# Binding the loops of a Lachnospiraceae polymerase/histidinol phosphatase domain protein

The surface covered by the binder is made largely of loops, where acidic and basic side chains lie among histidines and small nonpolar patches. It belongs to a polymerase/histidinol phosphatase N-terminal domain-containing protein from Lachnospiraceae. A 79-residue minibinder meets it mainly with its first and third helices. All structures and binding effects described here are computed, not measured.

Target sequence: MKFLFDLHTHTIASGHAYSTLKENMEEAAVKGLLAYGFSDHSEAVPGSCKNIYFMNFKVIPRRYKGVLILRGVEANIIDFKGNLDIDNNILNRLDYVIASMHTICIEPGSLQENMDAYFGAMSNPYVKIIGHPDDGRYPMDHDELAKEAKKKGIVLELNNSSLNPKSARLHGRENAIKMLEAARKYGTYIICNTDSHYADDVGDFGNCDTLLTEMDFPKELILNNSIDNLRMVLNKSIDEM

Starting binder: STEAVRRLVGHVRKKSIHIVDLLKKRGDNEVDLARAQELKALFDPIGEIAIRSGYSLTPEQVARAKAINRELKIIEFLQ

Here is the predicted structure of the unmutated complex.
Amino acid sequence: MKFLFDLHTHTIASGHAYSTLKENMEEAAVKGLLAYGFSDHSEAVPGSCKNIYFMNFKVIPRRYKGVLILRGVEANIIDFKGNLDIDNNILNRLDYVIASMHTICIEPGSLQENMDAYFGAMSNPYVKIIGHPDDGRYPMDHDELAKEAKKKGIVLELNNSSLNPKSARLHGRENAIKMLEAARKYGTYIICNTDSHYADDVGDFGNCDTLLTEMDFPKELILNNSIDNLRMVLNKSIDEM
Amino acid sequence: STEAVRRLVGHVRKKSIHIVDLLKKRGDNEVDLARAQELKALFDPIGEIAIRSGYSLTPEQVARAKAINRELKIIEFLQ
């Protein structure tokens, strides 16, 4: 299966990732990606960058060795209303927004509380991607998640790092299977991302490819196989980039 | 409040058990495993007192549980 873009990658700006943006862009080019997005954590993750980091991306070229460079954030969900730790007047500057739950930012609630958090985040006008909803530390109804995501035009992430057996995301593979079964049932779109923290991992979809192949998952629901599918998650026209 | 203490104790208990179990199964980070085991050992008496007291902990016991939770959260996040 071809994976033409990676939209979930971290740089040194996240505080626990160890490559510069330039090193990540170089790896994206070496791996033949058509588009590459960087999406460092917002402020609620300890050691991550401040809001000003997201306000000066105009200095970054739109293309690097033919790769389209996309400007994003992994925004932290911080309460059970689905509020983010980064303001909409910053989000409106970005090409795309991933919203994720991290235990360091929000302790797990009841099933309904966790669902309320995700549904609230999906209602933000800039959020188009829900990051790693496979994390079993947050009890979740995957059918209702996929149904609501489809209804709202939200794409669910299949996270390559969550599929690693060493991941702290509890039962990540089992929950990813439940998410994919629900996505097949409701026609919900999936985006594969690496969640890279070191440049060598940019564009390494090995775990995603294996799982999607094992499940015979419908290719028409996987954004990564066509650059035109970026229109589903970008806040700006790809033609104007 | 008693409810806030109950939630804190529950989170720390679950987190400490999960992290120790995870690191034992992986076997590839002896330093983090040793520290997680130490944090769990420091927490377990506080957890027992909380249960016996109806979650009526002293301010010092609450502060210790919060400090343990903070370090466990970092260890967990980086796995």

Each step makes script-chosen replacements in the incumbent, the best design so far, and is compared with it. Residues belong to the binder unless identified as the target's.

## Step 1

The replacement is R to Y at position 26, in helix 1, where arginine lies against target K166 and hydrogen-bonds to its backbone.

The variant comes out far ahead in the prediction and becomes the incumbent. Y26 gives up the hydrogen bond but rests against both P165 and K166 of the target. A neutral ring probably suits proline and the lysine's hydrocarbon stem better than another positive charge does. Elsewhere, H11 reaches target P108, L22 meets target K166, and Q79 bonds to that lysine's backbone.

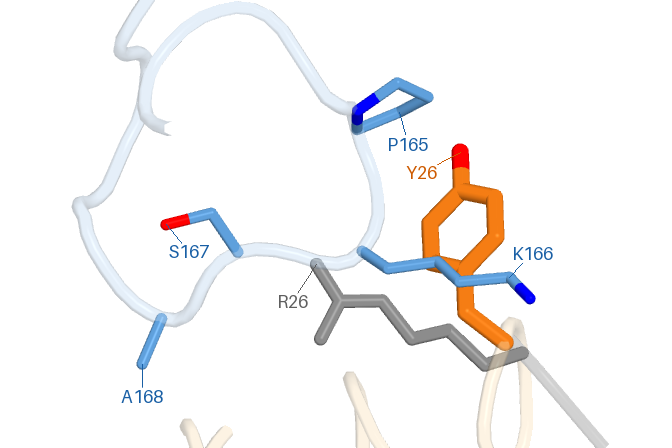
R to Y at position 26 near target P165 and K166, with the old side chain gray, the new one orange and target residues blue. Throughout, dashed lines are the polar contacts of just the one model drawn; the text counts only contacts that most of the models share.

## Step 2

This step combines R to Q at position 7, H to Y at 18, E to Q at 76 and Q to H at 79. R7 forms a salt bridge with target E113, and H18 bonds to the backbone of target A168 and touches target L170. E76 pairs with target R137 and hydrogen-bonds to target T103, while Q79 contacts target K166 and A168.

The set is predicted to destabilize the complex greatly, and the incumbent stays. No reliable pose emerges. Neutralizing R7 and E76 removes charge pairing on both binding helices, a plausible cause.

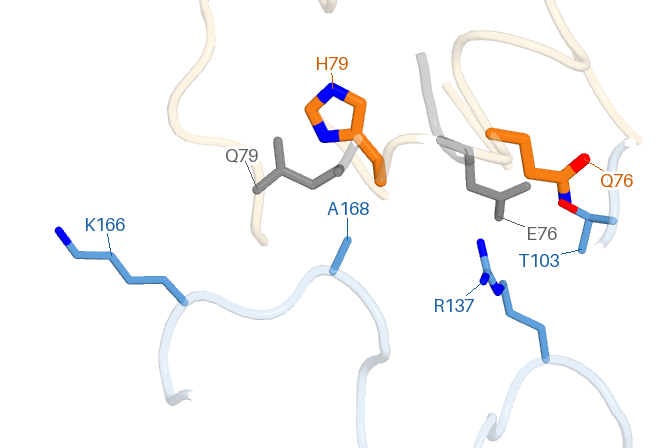
E to Q at position 76 and Q to H at 79, with target T103, R137, K166 and A168.

## Step 3

Helix 1 receives R to K at position 13, K to R at 15 and H to L at 18. R13 has no lasting target contact, K15 pairs with target E107, and H18 contacts target A168 and L170.

This variant comes out ahead in the prediction, and all three replacements are kept. K13 stays clear of the target, R15 preserves the salt bridge, and L18 lies against target R137. Leucine may suit the nonpolar part of that arginine, though its contribution is not isolated. Q79 loses its backbone hydrogen bond, and K73 fits less closely against target E107.

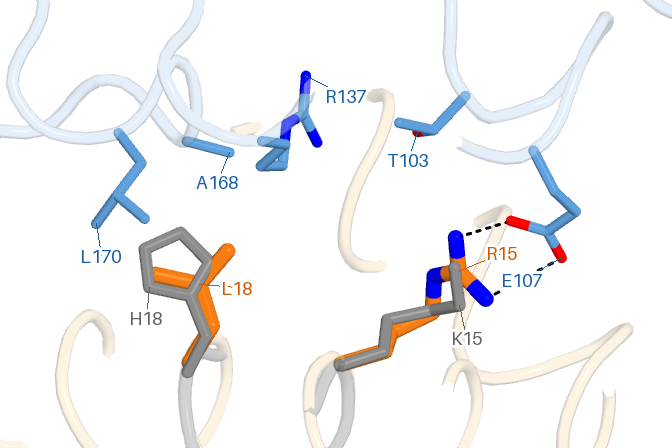
H to L at position 18 and K to R at 15, with target E107, R137, A168 and L170.

## Step 4

The replacements are L to F at position 22, Y to R at 26 and K to E at 66. L22 lies along target K166, S167 and A168, and Y26 covers target P165 and K166. K66, in helix 3, has no regular partner.

The prediction puts the variant far behind, so it is dropped. F22 keeps leucine's partners and E66 finds none. R26 bonds to the backbone of target K166 but abandons the proline. D28 gains a salt bridge to that lysine, while L18 leaves target R137. Reversing step 1 likely explains part of the loss.

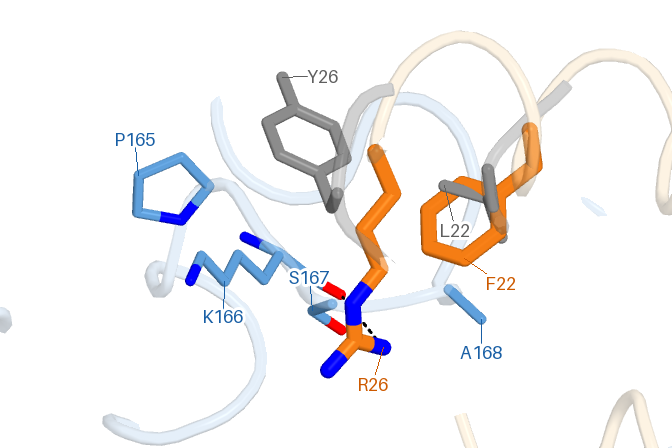
L to F at position 22 and Y to R at 26, beside target P165 through A168.

## Step 5

Here the changes are L to Q at position 22, K to L at 73, E to Y at 76 and F to L at 77. L22 touches target K166 through A168. In helix 3, K73 pairs with target E107 and leans on target I104, E76 holds target T103 and R137, and F77 nestles among target H16, H41, V45, H102 and I104.

A large destabilization is predicted, and the incumbent stands. The variant cannot be placed with confidence. Helix 3 probably suffers from losing its charge pairs and its aromatic ring together.

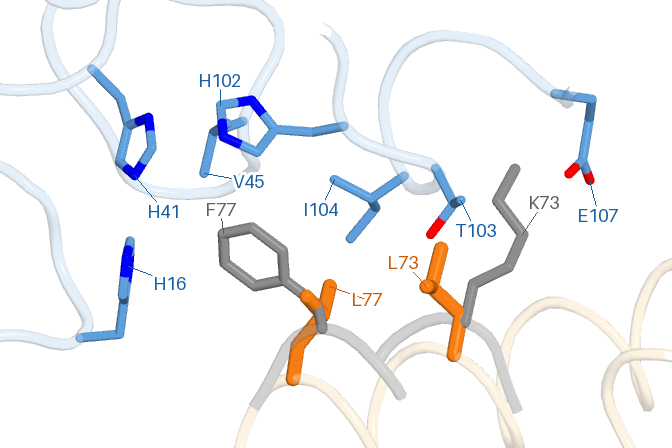
F to L at position 77 and K to L at 73, laid onto the earlier pose near target H16, H102, I104 and E107.

## Step 6

This step makes R to K at position 7, Y to Q at 26 and Q to Y at 79. R7 pairs with target E113, Y26 covers target P165 and K166, and the terminal Q79 touches target A168.

The variant comes out behind in the prediction and is set aside. K7 holds no steady contact despite its charge, perhaps because lysine is shorter. Q26 bonds to target K166 but misses the proline, and L18 leaves target R137. A new backbone-to-backbone hydrogen bond between Y79 and target A168 apparently does not compensate.

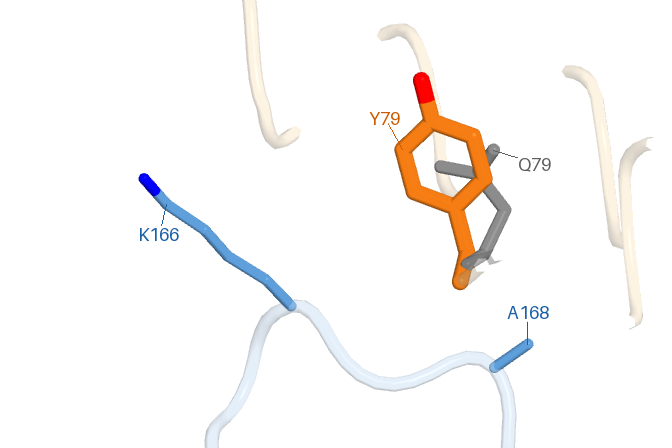
Q to Y at position 79, with target K166 and A168.

## Step 7

L to F at position 22 and Y to R at 26 now accompany R to Q at 70. L22 and Y26 together cover the target's loop from P165 to A168, while R70 has no stable contact.

The combination is predicted to destabilize the complex and is not kept. F22 only grazes target A168, R26 bonds to the backbone of target K166, and Q70 brushes target P46 and I104. As in step 4, the contacts with target P165 and between L18 and target R137 disappear, suggesting a shared cause.

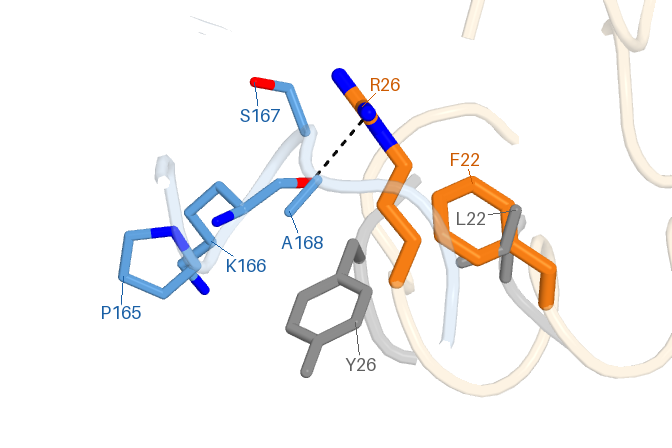
L to F at position 22 and Y to R at 26, with target P165, K166, S167 and A168.

## Step 8

The replacements are R to I at position 7, N to D at 69 and K to N at 73. R7 pairs with target E113. N69 hydrogen-bonds to target E107, and K73 pairs with the same glutamate while touching target I104.

The incumbent remains far ahead in the prediction, and the variant has no trustworthy pose. Removing positive charges while placing an aspartate beside target E107 probably turns attraction into repulsion.

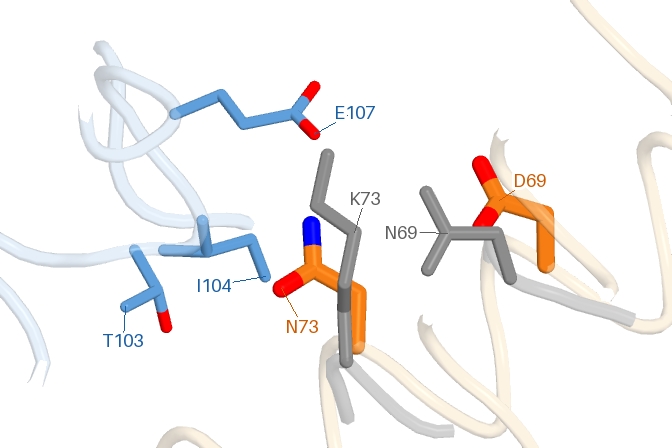
K to N at position 73 and N to D at 69, near target I104 and E107.

## Step 9

This variant carries R to H at position 7, Y to L at 26, E to Q at 76 and Q to N at 79. On the target, R7 engages E113, Y26 covers P165 and K166, E76 holds T103 and R137, and Q79 touches A168.

It falls far behind in the prediction and is discarded, with its placement uncertain. Glutamine can hydrogen-bond but cannot answer the charge of target R137, and histidine is a short, mostly neutral substitute for R7. Either could contribute, as could the missing tyrosine.

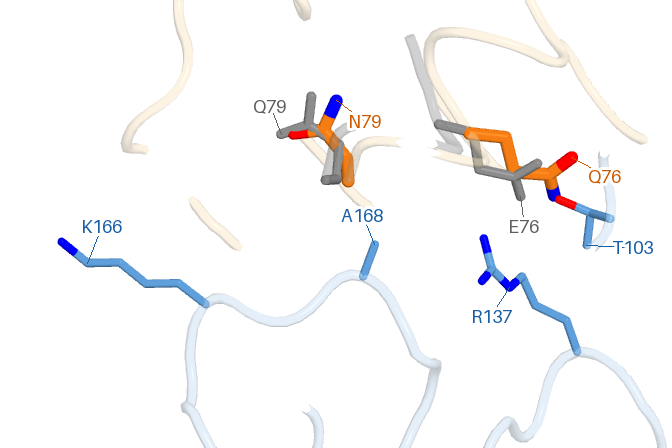
E to Q at position 76 and Q to N at 79, with target T103, R137, K166 and A168.

## Step 10

The only replacement is L to E at position 42, in helix 2, where leucine makes no sustained contact with the target.

The prediction is essentially level, and the incumbent is retained. E42 also stays out of the interface, which probably explains why so different a side chain is tolerated.

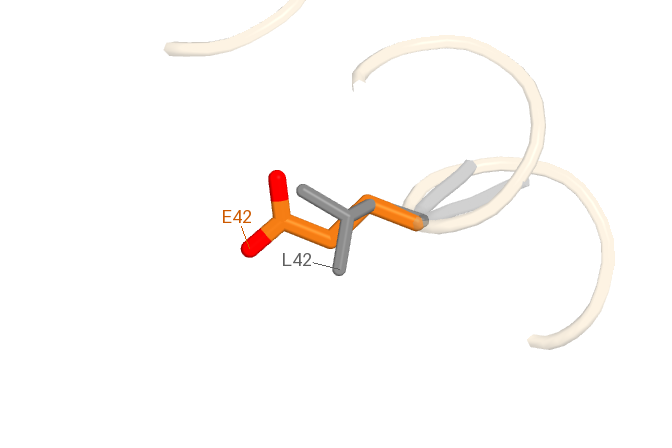
L to E at position 42, with no target residue close enough to show.

## Step 11

L to E at position 42 returns with V to I at 12 and at 20, both in helix 1, and A to E at 63, in helix 3. None of the old residues steadily touches the target.

Together they are predicted to stabilize the complex, and all four enter the incumbent. The new side chains also lack target contacts, while Q79 trades its contact with target A168 for a bond to the backbone of target K166. The contacts do not readily explain the gain, though the larger isoleucines might firm up the binder's fold.

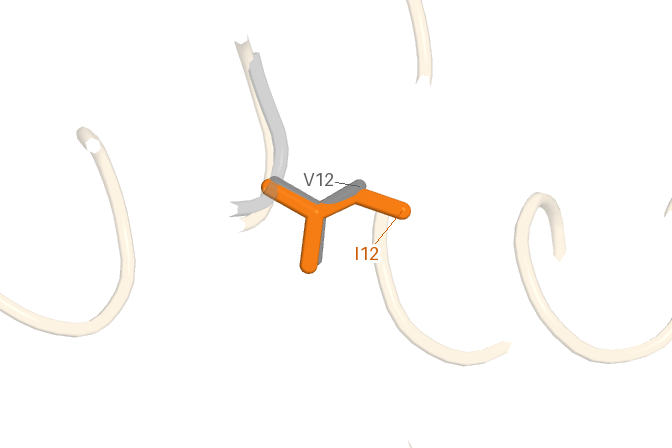
V to I at position 12, with no target residue near enough to draw.

## Step 12

The changes are R to K at position 7, L to M at 22, K to R at 73 and E to R at 76. On the target, R7 pairs with E113, L22 touches A168, K73 engages I104 and E107, and E76 holds T103 and R137.

Predicted stability drops sharply, so the incumbent stays. No dependable arrangement is found. Three replacements are conservative, but the fourth would set an arginine against target R137, making repulsion the leading suspect.

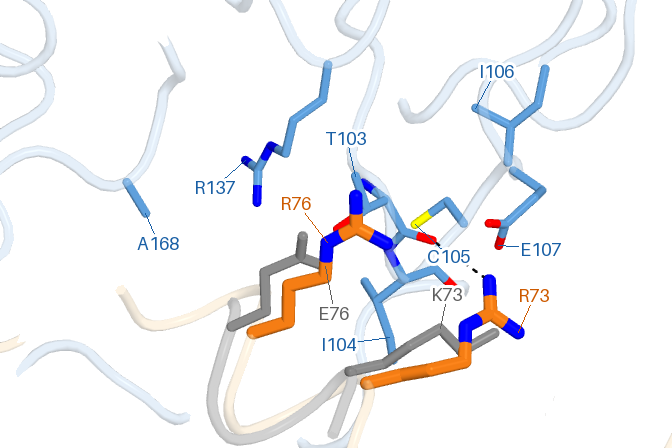
E to R at position 76 and K to R at 73, with target T103, I104, E107 and R137.

## Step 13

This step brings H to S at position 11, R to H at 15 and F to L at 77. H11 rests against target E107 and P108, R15 pairs with target E107, and F77 fits among target H16, V45, H102 and I104.

The variant comes out far behind in the prediction and is rejected. S11 hydrogen-bonds to target E107, but H15 gives up the salt bridge and lies against target R137. L77 only skims target H16, V45 and H102, suggesting that leucine is too small for this pocket. The three effects cannot be separated.

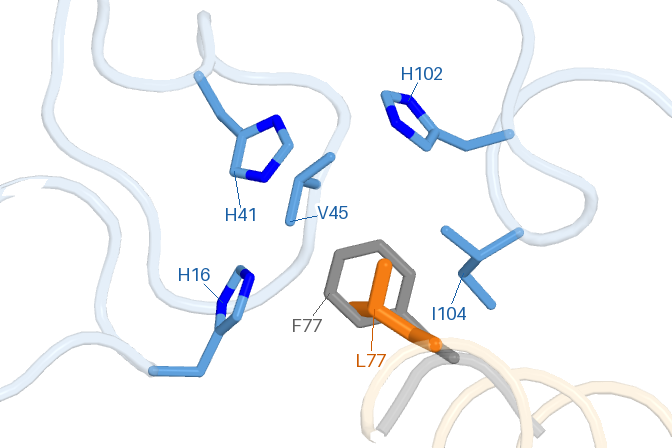
F to L at position 77 among target H16, H41, V45, H102 and I104.

## Step 14

H to D at position 11 is made alone, replacing the ring that lies against target E107 and P108.

It is predicted to destabilize the complex severely and is not adopted. D11 still touches target E107, bringing like charges together, and no longer reaches the proline. Repulsion and lost packing probably both matter.

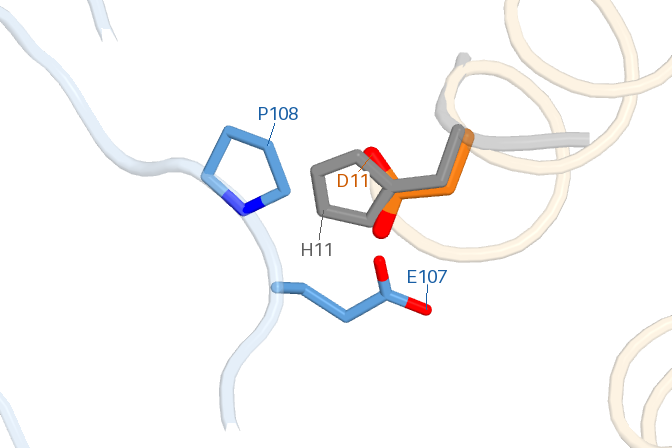
H to D at position 11, beside target E107 and P108.

## Step 15

The replacements are R to H at position 7, Y to E at 26 and K to I at 73. On the target, R7 pairs with E113, Y26 covers P165 and K166, and K73 engages I104 and E107.

The variant trails the incumbent widely in the prediction and is dropped. H7 finds no partner, and I73 keeps the contact with target I104 but cannot form the salt bridge. E26 makes only glancing contact with target K166, so an opposite charge seems no substitute for the ring.

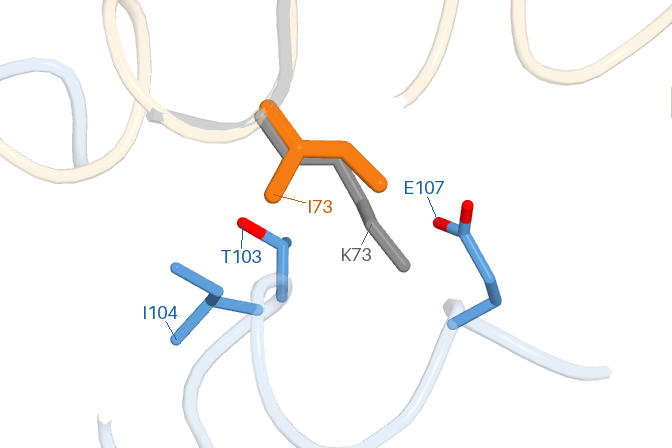
K to I at position 73, with target T103, I104 and E107.

## Step 16

This step makes H to Y at position 11, Y to V at 26 and E to W at 76. On the target, H11 touches E107 and P108, Y26 covers P165 and K166, and E76 holds T103 and R137.

A major destabilization is predicted, leaving the incumbent in place. Y11 and V26 retain only faint contacts, with target E107 and K166 respectively. W76 lies against target T103 and R137, with a backbone hydrogen bond to the latter but no charge pairing. R7, L18 and N69 also lose their partners, suggesting that the binder sits differently.

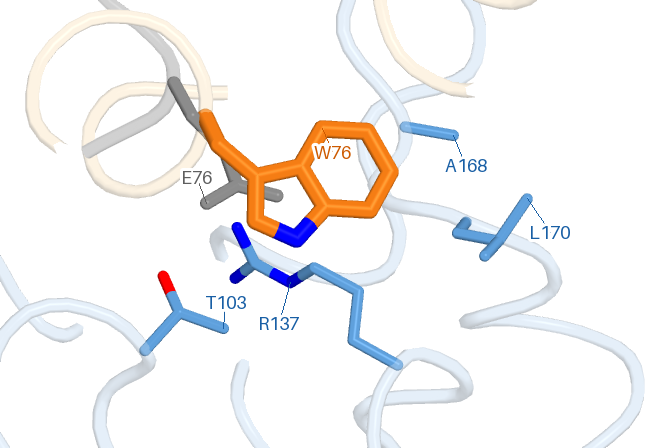
E to W at position 76, with target T103, R137, A168 and L170.

## Step 17

The variant has R to K at position 7, R to E at 15, E to L at 76 and L to Q at 78. R7, R15 and E76 pair with target E113, E107 and R137 respectively, and L78 touches target H16.

It comes out far behind in the prediction and is abandoned, its binding geometry unresolved. E15 would confront target E107 with a like charge, and L76 cannot balance target R137. Both are plausible causes.

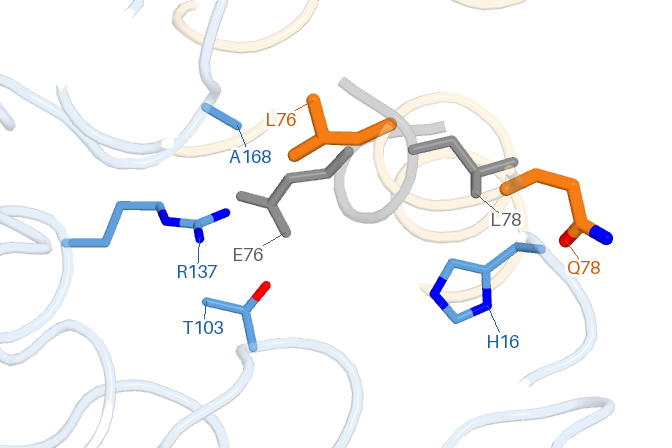
E to L at position 76 and L to Q at 78, laid onto the earlier pose near target H16, T103 and R137.

## Step 18

Helix 1 takes H to N at position 11, S to L at 16 and Y to R at 26. H11 touches target E107 and P108, S16 has no steady partner, and Y26 covers target P165 and K166.

These replacements are predicted to destabilize the complex greatly, and the incumbent holds. N11 keeps only target E107, L16 stays off the target, and R26 contacts only target K166. Both target prolines thus lose their ring partners, which may explain the decline.

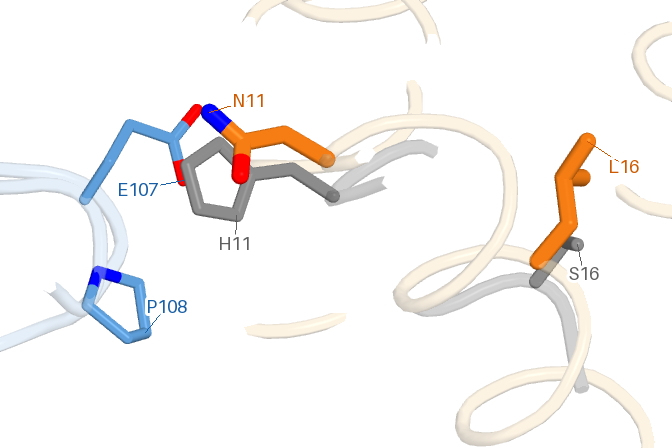
H to N at position 11 and S to L at 16, with target E107 and P108.

## The resulting design and the target's preferences

The best design is the incumbent from step 11, which also carries the replacements of steps 1 and 3. It comes out far ahead of the start in the prediction, with a confidently modelled interface.

Final binder: STEAVRRLVGHIKKRSILIIDLLKKYGDNEVDLARAQELKAEFDPIGEIAIRSGYSLTPEQVERAKAINRELKIIEFLQ

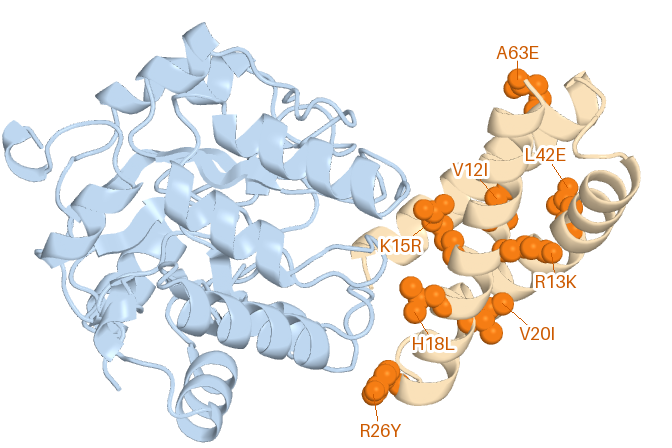
The final complex, with the target pale blue, the binder pale orange and side chains that differ from the start as orange spheres.

The predictions favor rings against the target's prolines: Y26 at P165 and K166, and the neutral or positive H11 at E107 and P108. Only these interface positions are tested singly, so the remaining preferences are less certain.

They also favor complementary charge: R7 for target E113, R15 and K73 with the hydrogen-bonding N69 for target E107, E76 for target R137 and T103, and D28 for target K166. Nonpolar contact comes from the aromatic F77 among target H16, V45, H102 and I104, supported by L18, L22, I74 and L78.

The predictions argue against acids near target E107, loss of the negative charge at position 76, shorter side chains at 7, leucine at 77 and the nonaromatic residues tried at 26.